# Fitting a nanobody to a LysR family transcriptional regulator

The surface this nanobody covers is made of helices, with short strands and a glycine-rich loop alongside, and it mixes aromatic, polar and charged side chains. It belongs to a LysR family transcriptional regulator from Pseudomonadota, and the sequence may represent just one domain.

Target: MENDPRLSLRLHFDSLTFGRGKADLLQAIAEEGSISAAGRRLGMSYRRAWALVEEMNRHFRAPLVESARGGAGGGGAGLTDLGRAVLGEYRALESLVRGAPQLAALRDMLARK

Starting nanobody: QVQLQESGGGVVGPGGSLRLACAFSGRTSGIFATAWFRQTPGEERDFVAAIFWSSRITSYGDFVEGRFTITRDNAKNTVNLQMNFLKPEDTADYYCAAVSRISLDEEEEYWGQGTQVTVSS

This is the structural model for those sequences.
Amino acid sequence: MENDPRLSLRLHFDSLTFGRGKADLLQAIAEEGSISAAGRRLGMSYRRAWALVEEMNRHFRAPLVESARGGAGGGGAGLTDLGRAVLGEYRALESLVRGAPQLAALRDMLARK
Amino acid sequence: QVQLQESGGGVVGPGGSLRLACAFSGRTSGIFATAWFRQTPGEERDFVAAIFWSSRITSYGDFVEGRFTITRDNAKNTVNLQMNFLKPEDTADYYCAAVSRISLDEEEEYWGQGTQVTVSS
């Protein structure tokens, strides 16, 4: 439906919060090949993008983002296998929630304009 | 608070090398990354390179083209930029910045005063 609600799915795992911002950054890094370029695309300062990468790399069992190897035009960044898996699982959770019949029920309970 | 001091700038010919150092003093807790930027008069600062302090992951600006290497030396408490195959286009003031976590959602930068690199024949 074109009027689906904006979903803000945020997961709290002890000392880590993982939500759309981190997922969008992982996706942008994968597509752009650079943390700085990914940040620019998302309207995010480079320092914020780096802080999110540092937080993720500290709190998962292995880094999600790594330096790109042997890249032409200088060094860059990309996702590790774990980074791709984390992004994939988060997007799957988003899809599961968006497909839930409870969303349609809630929309039917909203006041009509 | 943390103080940053750049050193290692100077004048070299095309194709030459320089090694810049960013030395940290004062309180460094909370710092998770150091970056180098460069600036020519009247222009915005260009991102050169960054290193995460713990993971040692690095990132470079596109114009670097594999010519520069950023490293952290824990023993000397410095972050260094090895600059090889220098071109006249690399002439600029070079600044280091430390990125610190202030709170869960906020970061702050601390800057050095800069060091001049001039590449001329």

All structures, and all verdicts on whether binding rises, falls or holds steady, come from computation rather than measurement. Numbering is sequential along each chain, with no antibody scheme applied. Mutations are always in the binder, and each mutant is made from, and compared with, the best design so far.

1. The starting design cannot be placed reliably on the target, so its CDR2 residue Phe52 has no assignable contacts. What does Phe52Gly do? Result: It is predicted to be highly advantageous, and it is kept. The binder now has a credible pose, with Gly52 just grazing target Trp50. Removing the ring probably makes room for CDR2 to settle against that tryptophan.

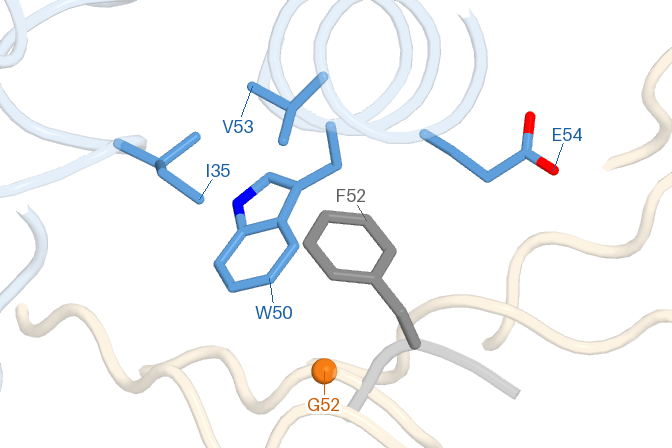
Phe52Gly near target Ile35, Trp50, Val53 and Glu54, with the old side chain gray, the new residue orange and target residues blue, as in all close-ups. The close-ups each come from a single predicted structure, whose polar contacts are dashed; the text counts only contacts that most of the models share.

2. In CDR3, Val99 rests against target Tyr46 and Arg47. How does the longer side chain of Val99Leu fare? Result: The prediction is that it is advantageous, and it is carried forward. Leucine touches the same residues, while binder Glu109 loses its packing against target Arg47. The contacts do not explain the gain, though leucine may fill the space beside the tyrosine ring more snugly.

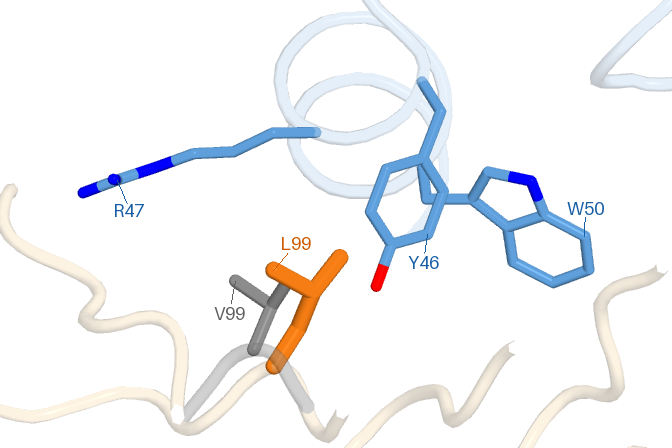
Val99Leu with target Tyr46, Arg47 and Trp50.

3. Leu99 now lies against target Tyr46 and Arg47. What happens with the compact ring of Leu99Pro? Result: This mutation is predicted to be damaging, so leucine stays. Proline keeps both partners, and binder Glu109 gains a salt bridge to target Arg47. However, binder Arg101 loses its salt bridge to target Glu54, and binder Glu107 its backbone hydrogen bond to Arg47. Proline's constrained backbone may reshape the rest of CDR3.

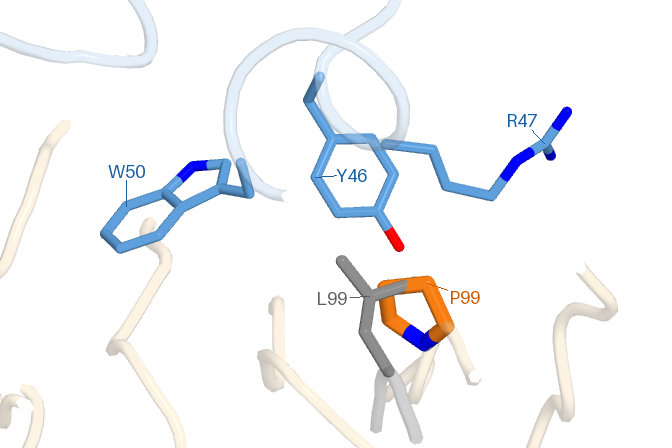
Leu99Pro beside target Tyr46, Arg47 and Trp50.

4. Ala50 of CDR2 presses its methyl group against target Trp50. What follows from Ala50Gly? Result: It is predicted to be severely damaging. Glycine hardly reaches the tryptophan. Binder Ser59 and Leu99 move into contact with that ring, but binder Ile57 loses it, and binder Ala35 loses target Tyr46. The methyl seems to be a small filler that keeps its neighbors in position.

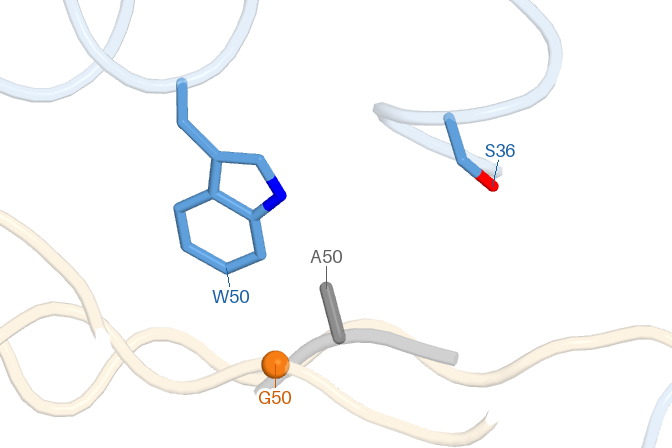
Ala50Gly with target Ser36 and Trp50.

5. In CDR3, Arg101 forms a salt bridge with target Glu54 while sitting near the like charge of target Arg58. Glu107 lies against target Arg47 and Ala51, and holds Arg47 by a salt bridge and a backbone hydrogen bond. What about Arg101Leu/Glu107Arg? Result: The pair is predicted to be very damaging, and no reliable pose remains. Both salt bridges become impossible, and a positive charge would face target Arg47. Either mutation, or both, could be responsible.

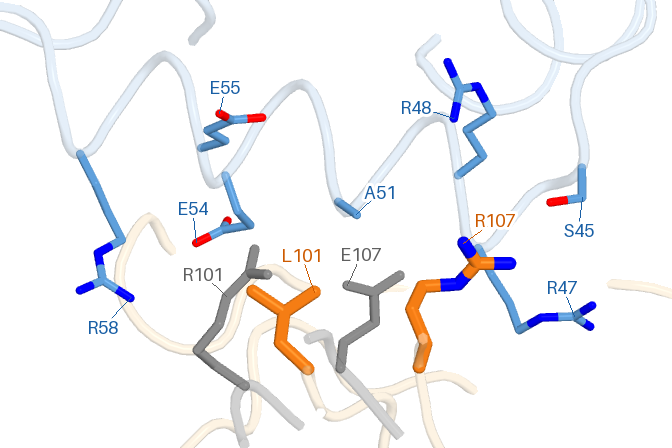
Arg101Leu/Glu107Arg among target Arg47, Arg48, Ala51, Glu54, Glu55 and Arg58.

6. Ile51 of CDR2 only brushes target Trp50, and Arg101 pairs with target Glu54, close to target Arg58. How does Ile51Val/Arg101Tyr compare? Result: A strongly damaging effect is predicted. Valine remains marginal to the interface. Tyrosine leans on target Ala51 and hydrogen-bonds to the backbone of Ala51 and Glu55, but cannot form the salt bridge. Binder Ser59 also loses its bond to the backbone of target Ile35. The missing charge pair is a plausible cause, although the valine cannot be excluded.

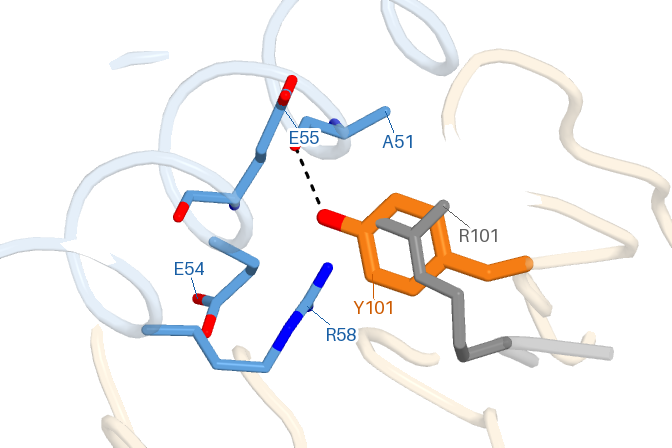
Arg101Tyr with target Ala51, Glu54, Glu55 and Arg58.

7. Ile51, with its faint contact to target Trp50, is now changed alone. What does Ile51Met bring? Result: It is predicted to be highly damaging. Methionine touches the tryptophan just as faintly, yet binder Ile57 leaves target Ser67, binder Arg101 loses its salt bridge, and binder Glu107 loses its backbone bond. Isoleucine may support the binder's own shape, which would also fit the valine-containing mutant.

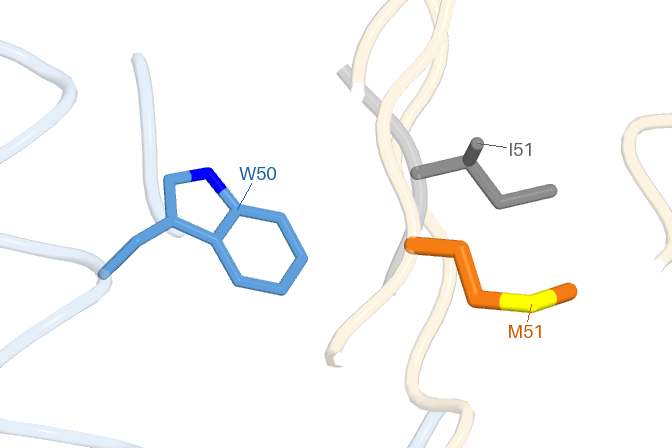
Ile51Met near target Trp50.

8. Thr58 in CDR2 makes a backbone-to-backbone hydrogen bond with target Gly76. What is the effect of Thr58Tyr? Result: The mutation is predicted to be severely damaging, leaving no dependable pose. Tyrosine has the same backbone groups, so the contact alone does not explain this. Its ring may crowd the target's loop, or the branched threonine may help keep the binder's strand extended.

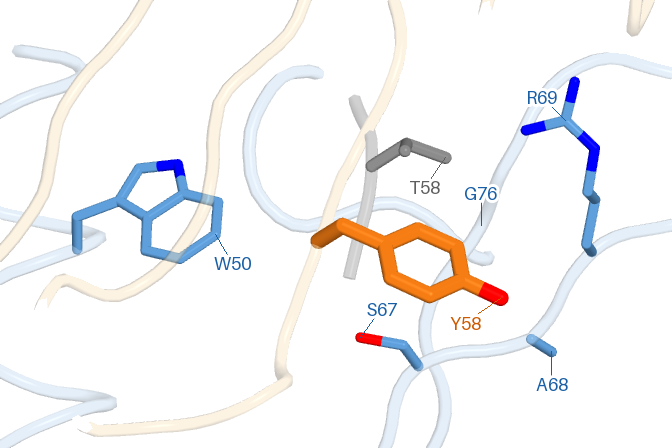
Thr58Tyr with target Trp50, Ser67, Ala68, Arg69 and Gly76.

9. Ser59 of CDR2 nestles against target Ser36 and hydrogen-bonds to target Ser34 and the backbone of Ile35 and Ser36. How does another polar residue do, in Ser59Gln? Result: Here the prediction is strongly damaging. Glutamine touches target Ser34, Ile35, Trp50 and Gly76, and bonds to the backbone of Ile35 and Gly76. But binder Thr58 loses its bond to Gly76, and binder Ala35 and Phe47 lose target Tyr46 and Ser36, respectively. The longer side chain apparently makes its own contacts at the expense of its neighbors'.

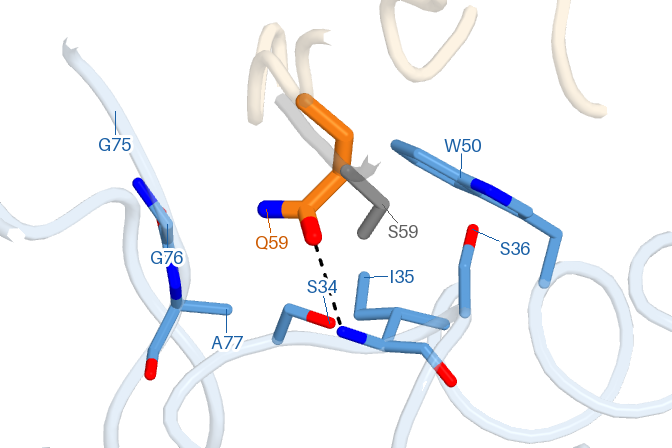
Ser59Gln among target Ser34, Ile35, Ser36, Trp50 and Gly76.

10. Ala35 in CDR1 touches target Tyr46, and binder Ala50 touches target Trp50. What comes of Ala35Ser/Ala50Phe? Result: Together they are predicted to be very damaging, and the binder can no longer be placed with confidence. A phenyl ring may not fit where a methyl did, and a hydroxyl may suit the aromatic patch poorly. This mutant cannot separate the two.

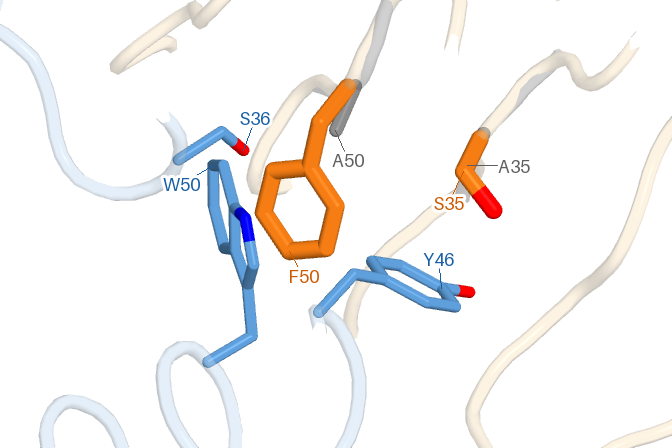
Ala35Ser/Ala50Phe laid onto the earlier design's pose, with target Ser36, Tyr46 and Trp50.

11. Gly52 skims target Trp50, while Ser59 bonds to the target's Ser34 to Ser36 stretch. What does Gly52Arg/Ser59Thr do? Result: The combination is predicted to be highly damaging, with no trustworthy pose. Arginine restores bulk where phenylalanine once stood, and threonine keeps a hydroxyl but adds a methyl. Crowding at either site could account for the loss.

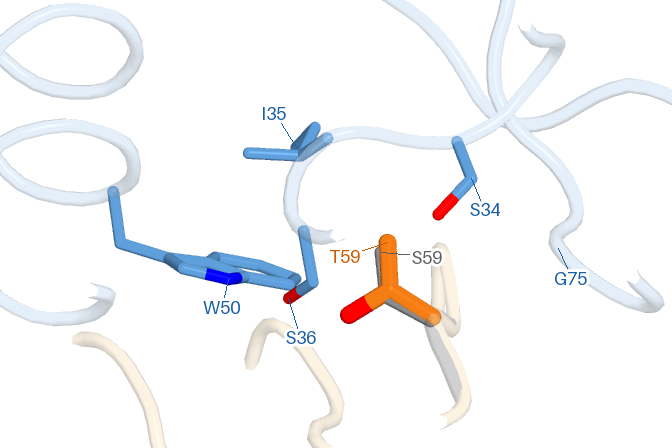
Ser59Thr laid onto the earlier design's pose, with target Ser34, Ile35, Ser36 and Trp50.

12. Ser59 meets target Ser34, Ile35 and Ser36 through its hydrogen bonds. Histidine can also donate and accept such bonds, so how does Ser59His fare? Result: It is predicted to be severely damaging, and no convincing pose emerges. A rigid ring probably cannot put its polar atoms where the short hydroxyl sits.

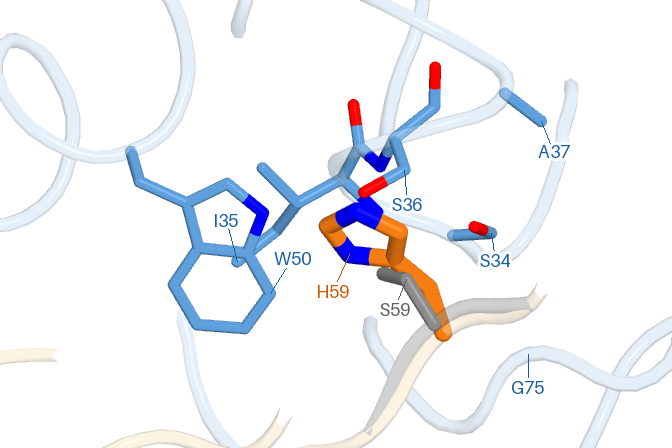
Ser59His laid onto the earlier design's pose, near target Ser34, Ile35, Ser36 and Trp50.

13. Leu104 in CDR3 hardly touches target Arg58 and His59. Glu107 lies against target Arg47 and Ala51, with its salt bridge and backbone bond to Arg47. What is the outcome of Leu104Glu/Glu107Leu? Result: The pair is predicted to be advantageous, and both mutations join the best design so far. Glu104 forms a salt bridge with target Arg58 and a hydrogen bond with target His59. Leu107 keeps only the backbone bond to Arg47, so the old salt bridge is dispensable in this setting. The new charge pair is an appealing explanation, but neither mutation is tested alone.

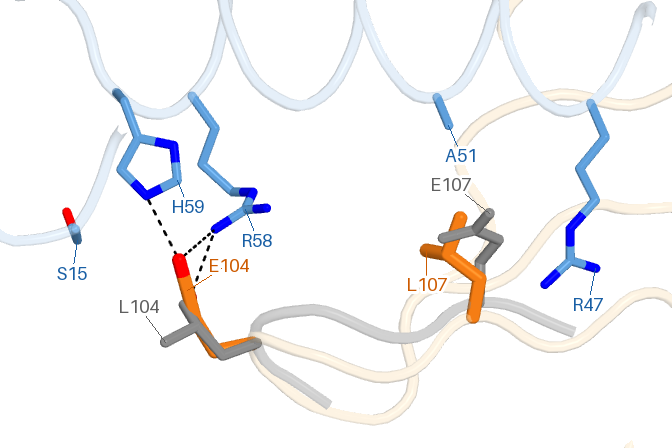
Leu104Glu/Glu107Leu with target Arg47, Ala51, Arg58 and His59.

14. Ser55 of CDR2 makes only glancing contact with target Ser67. What happens with Ser55Pro? Result: A very damaging change is predicted. Proline settles against target Pro63 and the pose shifts. Binder Ser59 loses its bond to target Ile35 and its packing on Ser36, and binder Tyr60 loses its backbone bond to target Arg40. Proline may bend the loop in a way that pulls these residues out of place.

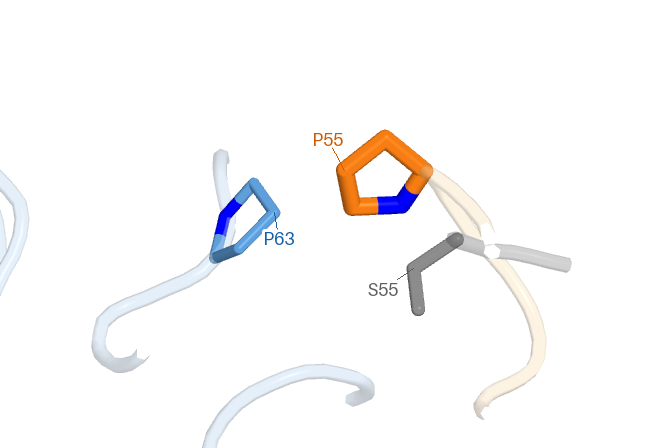
Ser55Pro and target Pro63, with the old binder laid onto the new pose.

15. Ser59 offers its hydroxyl to the target's Ser34 to Ser36 stretch. What if the hydroxyl sits on a ring, as in Ser59Tyr? Result: This is predicted to be strongly damaging, and the binder has no reliable placement. Tyrosine carries its hydroxyl much farther from the backbone, probably too far for this close approach.

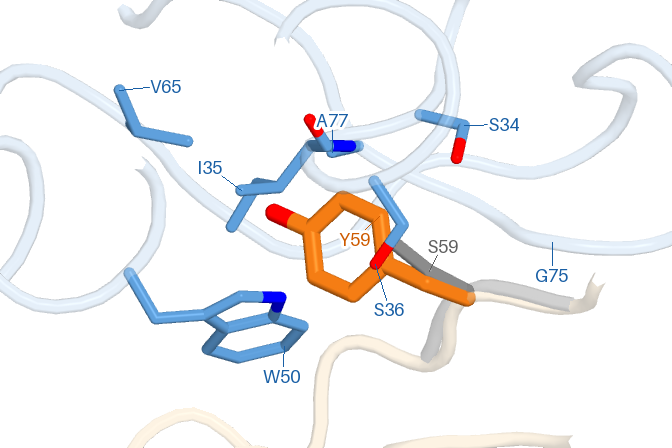
Ser59Tyr laid onto the earlier design's pose, with target Ser34, Ile35, Ser36, Trp50 and Val65.

16. At the same site, where serine bonds to target Ser34, Ile35 and Ser36, how does the flexible, charged side chain of Ser59Arg do? Result: It is predicted to be severely damaging, again without a credible pose. Every replacement tried here is larger than serine, and their chemistry varies widely, so limited space is the simplest reading.

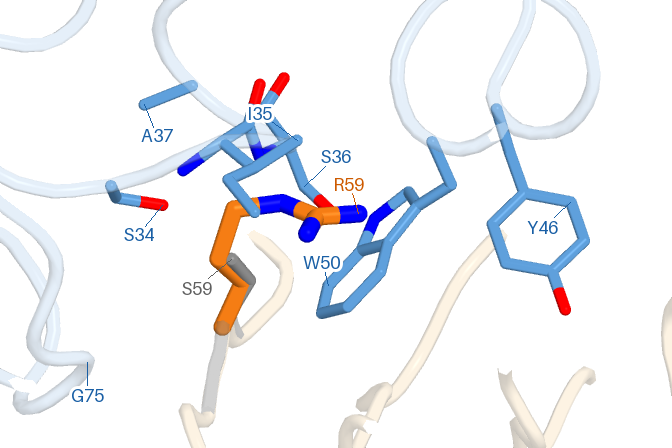
Ser59Arg laid onto the earlier design's pose, among target Ser34, Ile35, Ser36, Tyr46 and Trp50.

17. Arg56 in CDR2 just grazes target Ser67. What does Arg56Gly do? Result: The mutation is predicted to be highly damaging, and no dependable pose is found. So slight a contact does not explain the loss. Glycine may leave the loop too flexible to hold its shape.

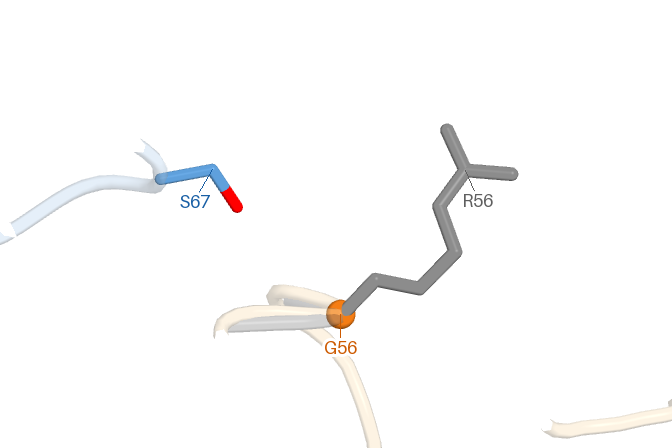
Arg56Gly laid onto the earlier design's pose, near target Ser67.

18. Ile57 of CDR2 sits among target Ile35, Trp50, Val65, Glu66, Ser67 and Ala77. How does a larger nonpolar residue compare, in Ile57Phe? Result: It is predicted to be very damaging. Phenylalanine keeps only target Val65 and Glu66, while binder Thr58 and Ser59 lose their bonds to target Gly76 and Ser34, respectively. The flat ring seems unable to enter a hollow that suits branched isoleucine.

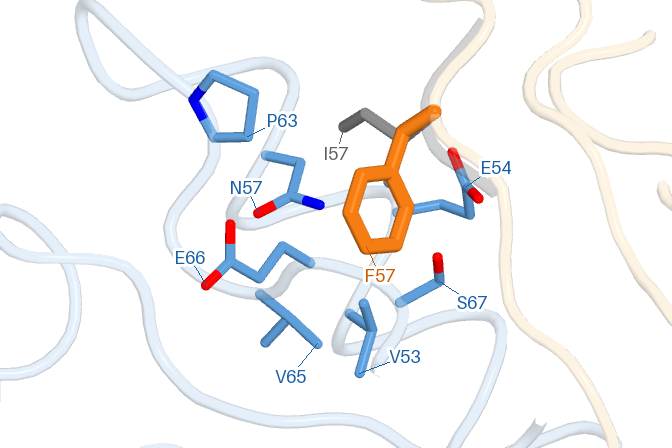
Ile57Phe with target Val53, Val65, Glu66 and Ser67, the old binder laid onto the new pose.

19. Gly52 lies at the edge of target Trp50. What follows from Gly52Glu? Result: The change is predicted to be strongly damaging. Glutamate does lean on the tryptophan, but the pose shifts, binder Phe32 and Ala33 lose that ring, and binder Ile57 loses target Ile35. Repulsion from target Glu54 might contribute, but bulk better fits the poor showing of designs with phenylalanine or arginine here.

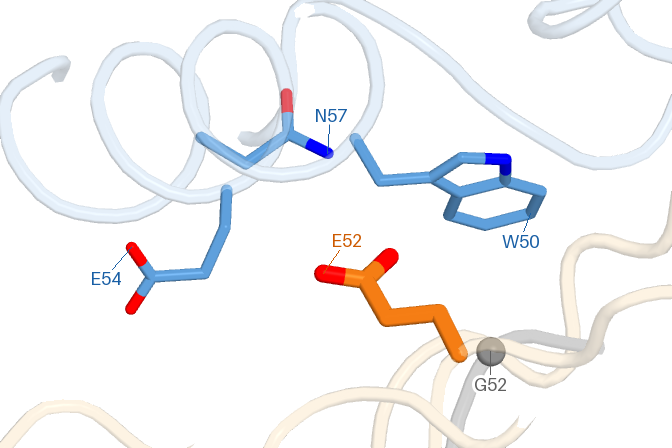
Gly52Glu beside target Trp50, Glu54 and Asn57.

The best design overall is mutant 13, which carries Phe52Gly/Val99Leu/Leu104Glu/Glu107Leu. It is predicted to bind far better than the starting nanobody, although its modelled interface is only moderately confident.

Final nanobody: QVQLQESGGGVVGPGGSLRLACAFSGRTSGIFATAWFRQTPGEERDFVAAIGWSSRITSYGDFVEGRFTITRDNAKNTVNLQMNFLKPEDTADYYCAALSRISEDELEEYWGQGTQVTVSS

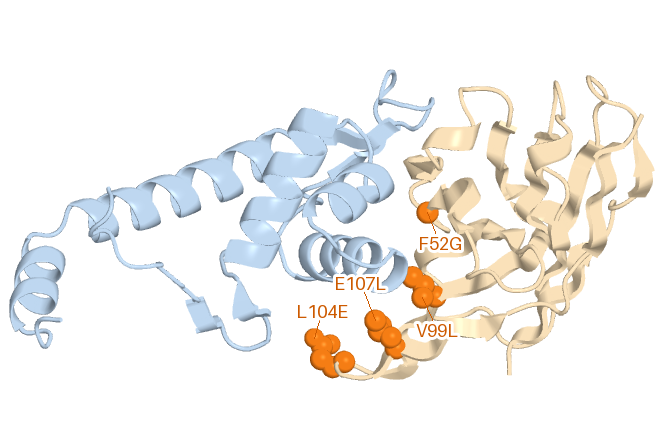
The final complex, with the target pale blue, the binder pale orange and side chains that differ from the start as orange spheres.

What does this target want from a binder? The predictions favor a close nonpolar fit around its Tyr46 and Trp50, with glycine at binder position 52, alanine at 50, branched isoleucine at 57 and leucine at 99. Binder Phe32, Ala33, Ala35, Phe37 and Phe47 complete that cover, though none is tested alone.

Beside this patch, they favor short-range hydrogen bonds: a small serine at binder position 59 for target Ser34 to Ser36, and the backbone of binder Thr58 for target Gly76. In the final model, binder Tyr60 and Asp62 also hold target Arg40. In CDR3, the favored arrangement sets Arg101 opposite target Glu54 and Glu104 opposite target Arg58 and His59, while position 107 keeps a backbone bond to target Arg47 without needing an acidic side chain.

The predictions argue against added bulk at binder positions 52, 57, 58 and 59, proline at 55 or 99, and glycine at 50 or 56. They also counsel care with residues that scarcely touch the target, such as binder Ile51, Ser55 and Arg56, which may keep the contacting residues in place.